Client: The target is an Activator of Hsp90 ATPase homologue 1/2-like C-terminal domain-containing protein. Its site combines aromatic and charged residues on helices with neighboring strands and loops.

Target sequence: METIETLEFKIRIKASAEKVWSVLWNDETYKKWTGAFCEGSYAVSDWNEGDKIHFMSPNGEGMNSIIEKKTPNEYMAFKHLGEIKDFKELPIDDETKKWSGAMETYRLTVDDEFTDLVAQVDVVEKYIDYFKEAFPKGLETVKELSEK

Starting nanobody: EVQLVESGGGVVQPGRSLRLSCAASGFTISNFFMHWVRQAPGKGLEWIGNILPFGVTQYNPSLKSLVTISRDDSTNTLYLQMNSLRAEDTAIYYCAREFAFGNWFRTDGLNFDYWGKGTLVTVSS

Modelled complex:
């Protein structure tokens, strides 16, 4: 039985929290920084707290999630519920219940002219090395886009 | 259409090296976890290892010293280098694609959506 671990990634950005927030969650820039995980990745949501959000690959696989908490320019929390296949949500079966409710969060803290971004993500061991490679690259893209 | 075509198998003498290729089409291999799996005669599937989108590799601990997985993104081709081959390495070797993004909580081992047809490696004197 594989356990869920929480990984943490930090980056300091010379830009306002409002700018960093916009880069993170606007569709155009979202696709750019999440491309570090999967080329062509995108999200489908109305982006309000409590809304459903689908994190998608271009081949129709993804994660069915909810926006658990949204404090603009400060904090975003996603709760992962189930799988998407062929662009459709799969049932939450017994295997899915073992991890459903796992979290992914982003916190911005202002320090003078800088914004400190802390991302936390629940993962299983199989994906730890992948995230350790992908997240720093994605966050560096967030930094580059924010500091323009 | 997604296709995976293995090649490079054949008869080799014990102690020799062999490099297998897997030509991928219909997708960009650098967006996916790509795997090598083998099946010896009369045995179940054995996972050899993978390569992740950024070139990080993970290996079956029992095979780690004998194999190397690599990828050429410009030709969309996956490779398996095998060294110091033994008779027990006789098997059909498959490349397989795992979902690159979607569910990073999936723990079941050989959950691949596309497989090649395999290439036979026979190690005999």

Consultant: Every structure and effect on binding here is a computational prediction, not a measurement. Numbering is sequential along each chain, with no antibody scheme.

Client: How does predicted binding shift with phenylalanine 33 to tyrosine, proline 53 to glycine and asparagine 103 to leucine in the binder?

Consultant: Sharply downward. Originally, Phe33 in CDR1 and Pro53 in CDR2 rest against target Tyr130, while Asn103 in CDR3 hydrogen-bonds to target Glu83. The variant cannot be placed reliably, and no single substitution can be blamed. The start remains the incumbent, the best design so far.

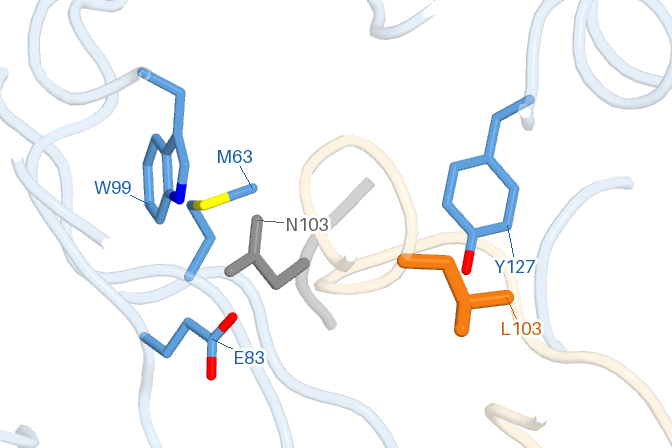
Asparagine 103 to leucine near target Met63 and Glu83, with the old side chain gray, the new orange and target residues blue. Throughout, dashed lines are the polar contacts of just the one model drawn; the text goes by what most predictions agree on, which may be fewer bonds.

Client: Would alanine 100 to proline be expected to bind weaker or stronger?

Consultant: Stronger, by prediction, so it becomes the incumbent. In CDR3, alanine only grazes target Tyr130, whereas proline sits against it and may also stiffen the loop. Binder Phe99 gains contact with target Cys38 and Asn59.

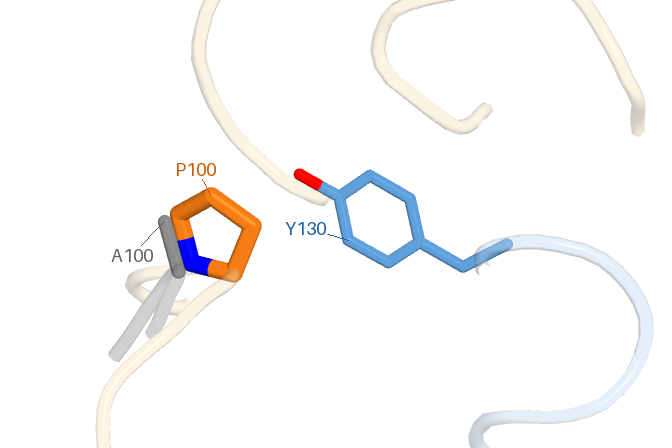
Alanine 100 to proline beside target Tyr130.

Client: Tryptophan 104 to tyrosine: keep or toss?

Consultant: Either; predicted binding is about equal, so tryptophan stays. Tyrosine at this CDR3 position retains target Met63, Tyr127 and Phe131 but loses His80, Val123 and hydrogen bonds to the target backbone. A smaller aromatic apparently does enough.

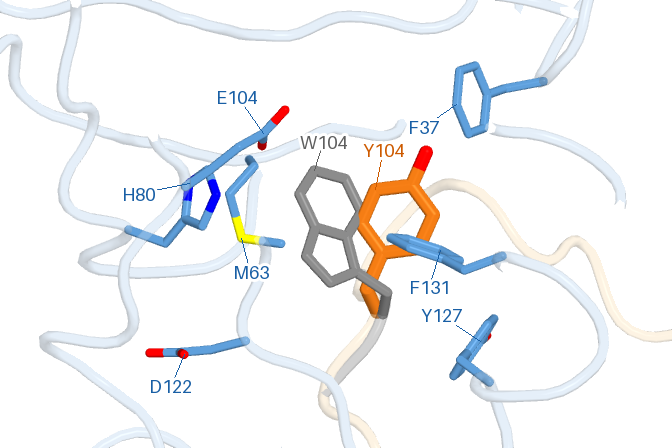
Tryptophan 104 to tyrosine among target Met63, Tyr127 and Phe131.

Client: Does phenylalanine 99 to tyrosine shift anything?

Consultant: Computed binding doesn't shift, and the incumbent stands. Both rings at this CDR3 position touch target Cys38, Ser57 and Asn59. Tyrosine adds target Pro58 without evident benefit.

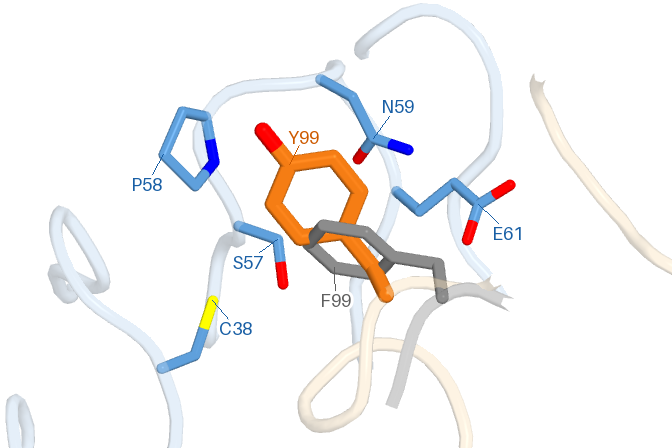
Phenylalanine 99 to tyrosine near target Cys38, Ser57, Pro58 and Asn59.

Client: Weaker or stronger with asparagine 103 to tyrosine?

Consultant: Weaker, the prediction says. Asparagine touches target Met63 and hydrogen-bonds to Glu83. Tyrosine lies against target Glu61 and Glu83 without that bond, and binder Trp104 loses target Met63 and His80. The ring may unsettle its neighbor.

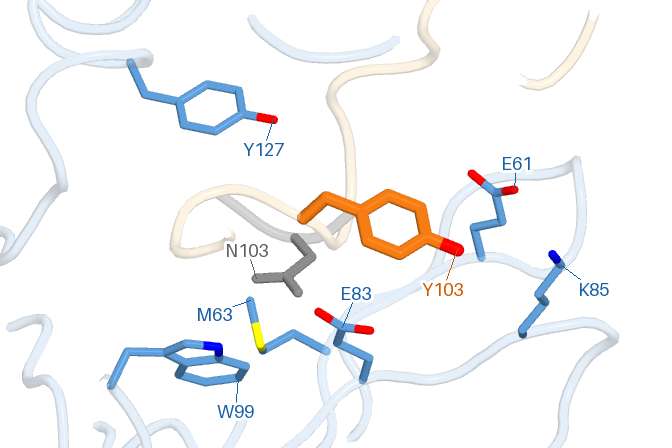
Asparagine 103 to tyrosine near target Glu61, Met63 and Glu83.

Client: Keep or toss tryptophan 104 to asparagine?

Consultant: Toss; modelled binding worsens. Of tryptophan's broad contacts, only target Tyr127 remains. Since tyrosine is tolerated, this largely hydrophobic patch seems to need a ring's surface, which a small amide cannot supply.

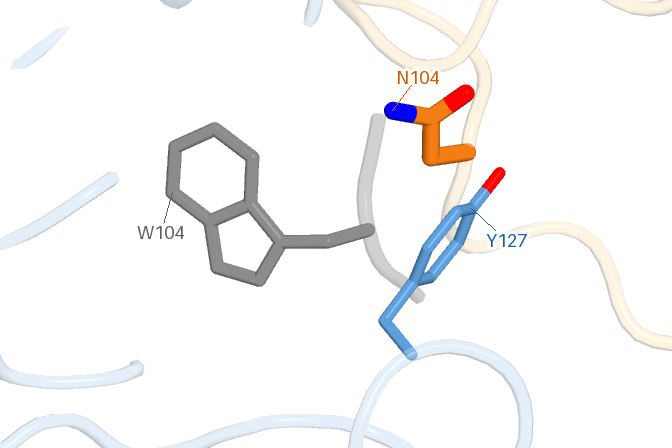
Tryptophan 104 to asparagine beside target Tyr127, with the old binder laid onto the new pose.

Client: What shift comes with proline 100 to phenylalanine?

Consultant: A downward one in predicted binding. The ring reaches beyond target Tyr130 to Tyr127 and Phe131, but binder Phe101 loses target Phe37, and binder Trp104 loses its backbone hydrogen bond to target Val124. Local gains seem to cost the surrounding loop its fit.

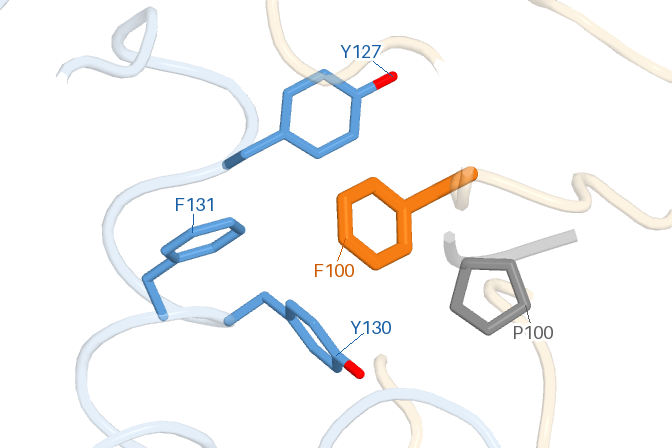
Proline 100 to phenylalanine among target Tyr127, Tyr130 and Phe131.

Client: And proline 100 to leucine, weaker or stronger?

Consultant: Far weaker, as modelled. Leucine gives up target Tyr130 and merely brushes Glu61, while binder Asp108 approaches the like-charged target Glu95. Hydrophobicity evidently cannot replace proline, whose backbone constraint may be what matters.

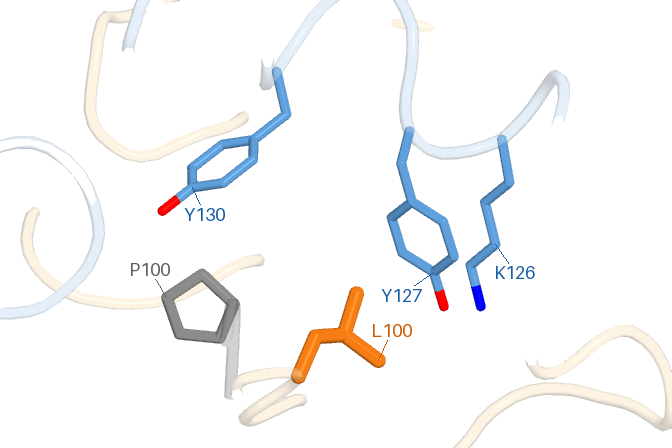
Proline 100 to leucine near target Lys126, Tyr127 and Tyr130.

Client: Phenylalanine 54 to tyrosine: keep or toss?

Consultant: Keep; predicted binding improves, making this the incumbent. The CDR2 ring still lies against target Tyr130, Glu133, Ala134 and Lys137, and now hydrogen-bonds to the backbone of target Ala36. The hydroxyl plausibly adds an anchor without sacrificing packing.

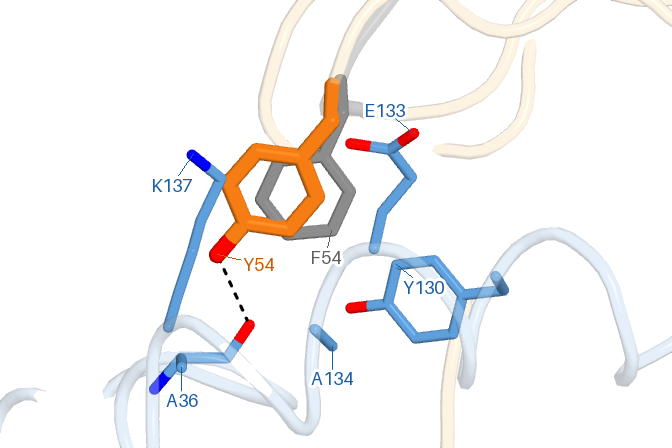
Phenylalanine 54 to tyrosine among target Ala36, Tyr130, Glu133 and Lys137.

Client: How does glycine 109 to tyrosine shift things?

Consultant: Expected binding shifts upward, and Tyr109 carries forward. Glycine in this CDR3 position has no consistent partner, whereas tyrosine meets target Lys126. An aromatic face suits lysine's long side chain, which may explain the gain.

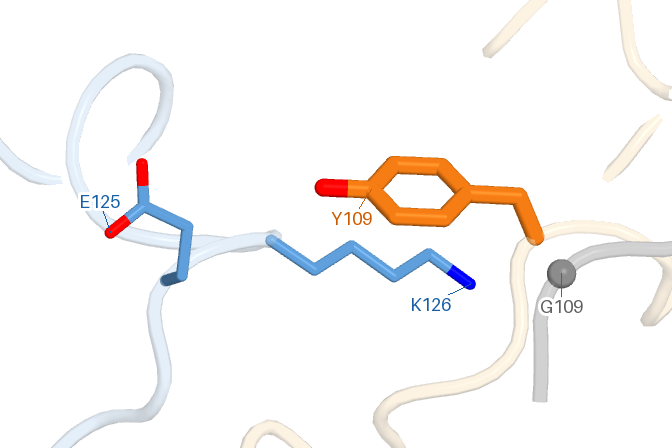
Glycine 109 to tyrosine beside target Glu125 and Lys126.

Client: Weaker or stronger with proline 53 to arginine, phenylalanine 99 to tyrosine and phenylalanine 101 to glycine together?

Consultant: Stronger, by prediction, so all three join the incumbent. Arg53 keeps proline's contact with target Tyr130 and adds hydrogen bonds to the backbone of target Gly35, Ala36 and Phe37, a natural match for arginine's donors. Binder Tyr99 holds target Pro58 and Asn59 but releases Cys38 and Ser57.

Removing the ring at CDR3 position 101 sacrifices packing against target Phe37, Cys38 and Phe131, while binder Trp104 gains target Phe37 and Tyr130, perhaps using the vacated room. Binder Pro100 loses target Tyr130, and binder Asn103 its hydrogen bond to target Glu83. The credit belongs to the combination.

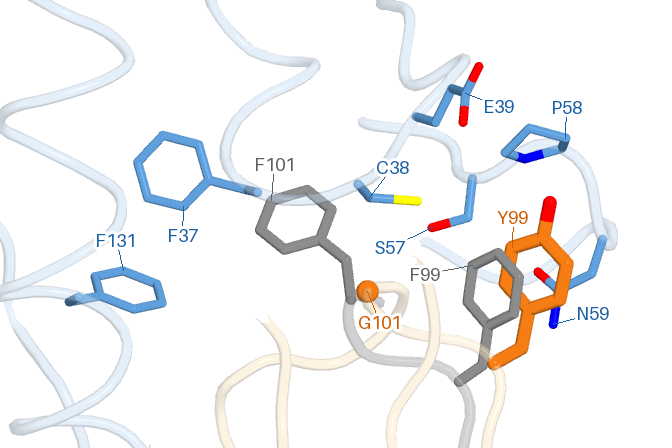
Phenylalanine 99 to tyrosine and phenylalanine 101 to glycine near target Phe37, Cys38, Pro58 and Asn59.

Client: Proline 100 to tyrosine: keep or toss?

Consultant: Toss; computed binding worsens. Proline now only skims the target, while tyrosine presses against target Phe37, Tyr127 and Tyr130. However, binder Trp104 loses target Phe37, and binder Tyr99 loses target Pro58. Again, bulk here appears to displace neighbors.

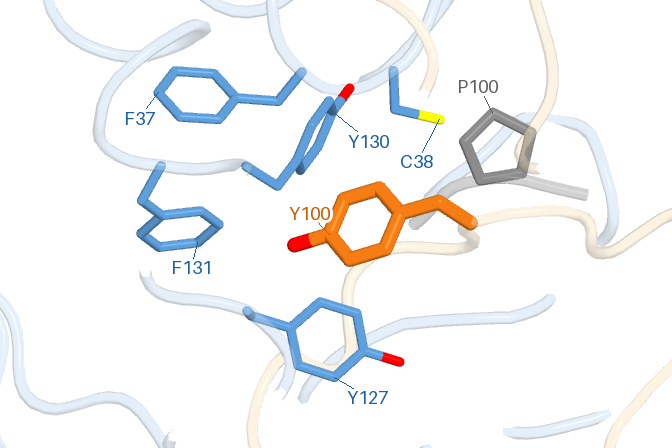
Proline 100 to tyrosine among target Phe37, Tyr127 and Tyr130.

Client: Is there a shift with arginine 53 to tryptophan?

Consultant: Predicted binding moves downward. Tryptophan covers target Ala36 through Glu39 and Tyr130 but lacks arginine's hydrogen bonds to the backbone. That stretch seems to reward donors over sheer surface.

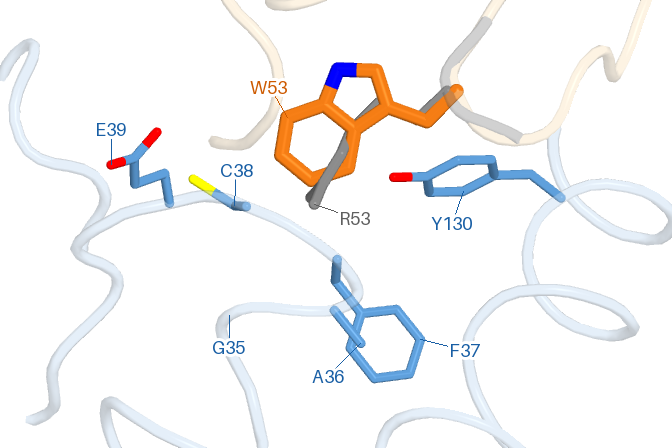
Arginine 53 to tryptophan beside target Gly35 through Glu39 and Tyr130.

Client: Would phenylalanine 33 to lysine come out weaker or stronger?

Consultant: Far weaker in the prediction. Phenylalanine rests on target Tyr130, and a flexible, charged chain is probably a poor substitute. No dependable arrangement emerges for the variant, so its contacts cannot confirm that.

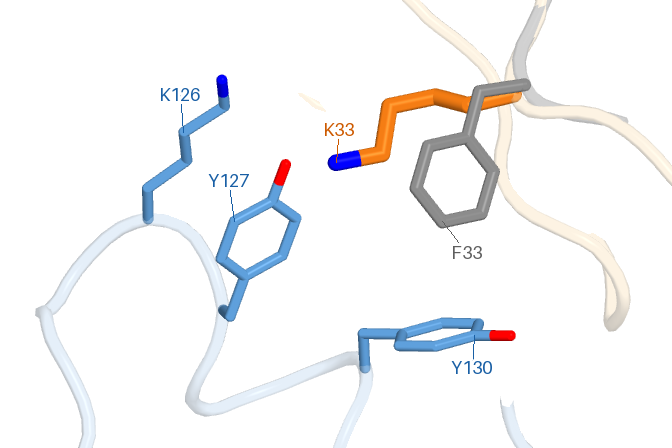
Phenylalanine 33 to lysine near target Lys126, Tyr127 and Tyr130, with the variant laid onto the earlier design's pose.

Client: Keep or toss phenylalanine 33 to tyrosine, leucine 52 to methionine and proline 100 to asparagine?

Consultant: Toss; modelled binding worsens greatly. Position 33 trades target Tyr130 for Tyr127. In CDR2, methionine touches both where leucine touches only Tyr130, and binder Asn100 replaces proline's glancing contacts with a hydrogen bond to target Tyr127. These contacts don't explain the drop. Both variants containing binder Tyr33 fare very poorly, but neither isolates it.

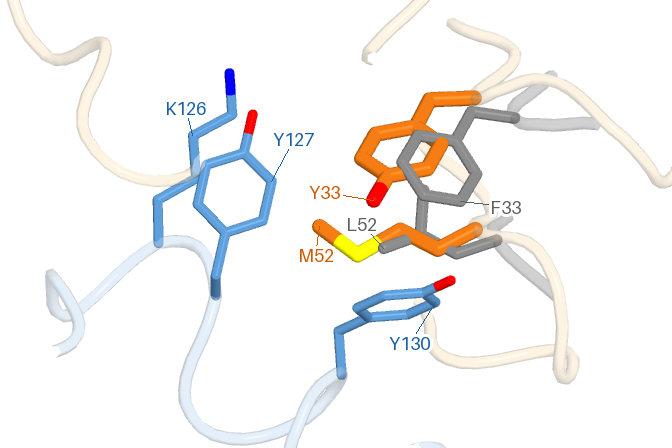
Leucine 52 to methionine and phenylalanine 33 to tyrosine near target Tyr127 and Tyr130.

Client: Which way, if any, does glycine 102 to arginine shift things?

Consultant: Downward, for predicted binding. This CDR3 glycine hydrogen-bonds through its backbone to target Ser57. Arginine instead leans on target Phe55, and binder Asn103 loses target Glu83. The loop may need glycine's small size or flexibility.

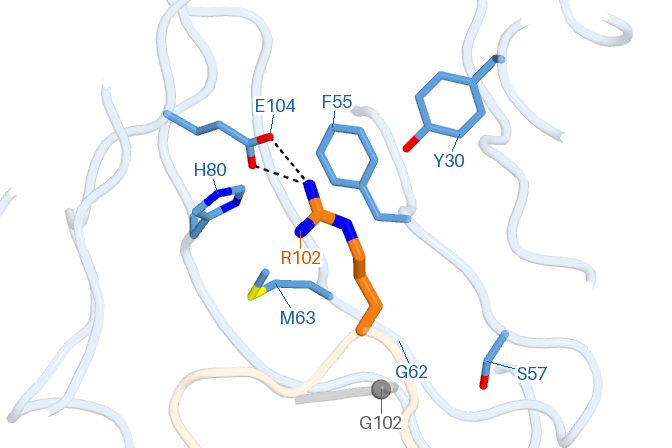
Glycine 102 to arginine near target Phe55 and Ser57.

Client: Weaker or stronger with tyrosine 54 to proline?

Consultant: Much weaker, as computed. Proline makes no lasting contact, forfeiting the hydrogen bond to target Ala36 and the packing against Tyr130, Glu133, Ala134 and Lys137. Binder Arg53 gains a salt bridge to target Glu133 but loses its bond to target Gly35, which apparently cannot make up for the missing ring.

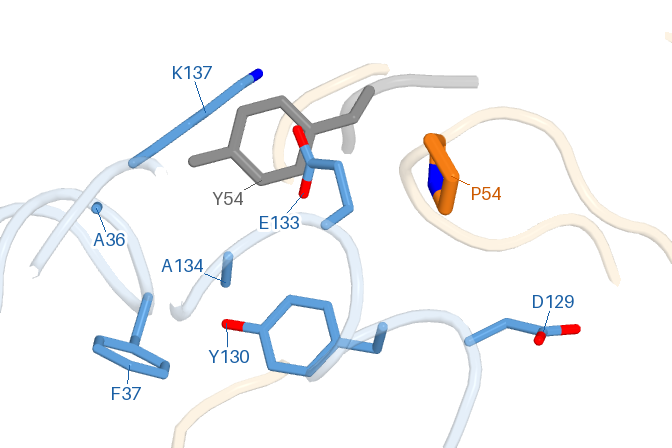
Tyrosine 54 to proline near target Ala36, Tyr130, Glu133 and Lys137.

Client: Which design ranks highest overall?

Consultant: The one carrying Arg53, Tyr54, Tyr99, Pro100, Gly101 and Tyr109. It is predicted to bind far better than the start, with a confidently modelled interface.

Its sequence: EVQLVESGGGVVQPGRSLRLSCAASGFTISNFFMHWVRQAPGKGLEWIGNILRYGVTQYNPSLKSLVTISRDDSTNTLYLQMNSLRAEDTAIYYCAREYPGGNWFRTDYLNFDYWGKGTLVTVSS

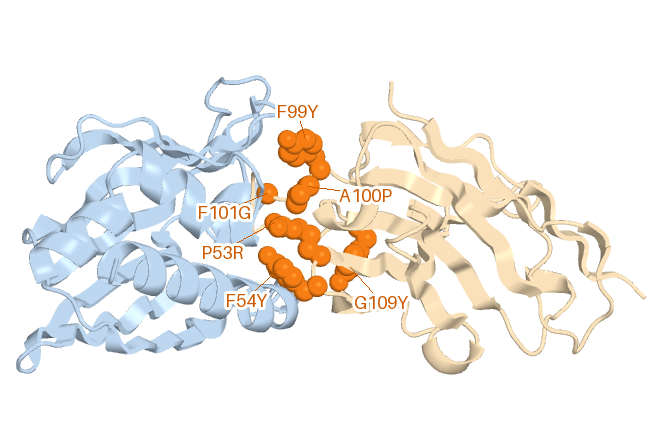
The whole final complex, with the target pale blue, the binder pale orange and side chains that differ from the start as orange spheres.

Client: What does this target want from a binder?

Consultant: The predictions favor surrounding target Tyr130 with binder Phe33, Leu52, Arg53, Tyr54, Val56 and Trp104. Position 53 does best with hydrogen-bond donors for the target backbone, 54 with a ring bearing a hydroxyl, and 104 with an aromatic.

In CDR3, they favor proline at 100, glycine at 102, asparagine at 103 and tyrosine at 109 against target Lys126. Binder Tyr99 and Gly101 appear in an improvement only alongside Arg53. Binder Phe105 nestles against target Met63, His80 and Trp99, and binder Arg106 pairs with target Glu61 and Glu83, though no variant tests either.

They disfavor bulk at binder positions 100, 102 and 103, lysine at 33, tryptophan at 53, and losing the aromatic ring at 54 or 104. A larger side chain that gains contacts of its own can still be a poor trade when its neighbors lose theirs.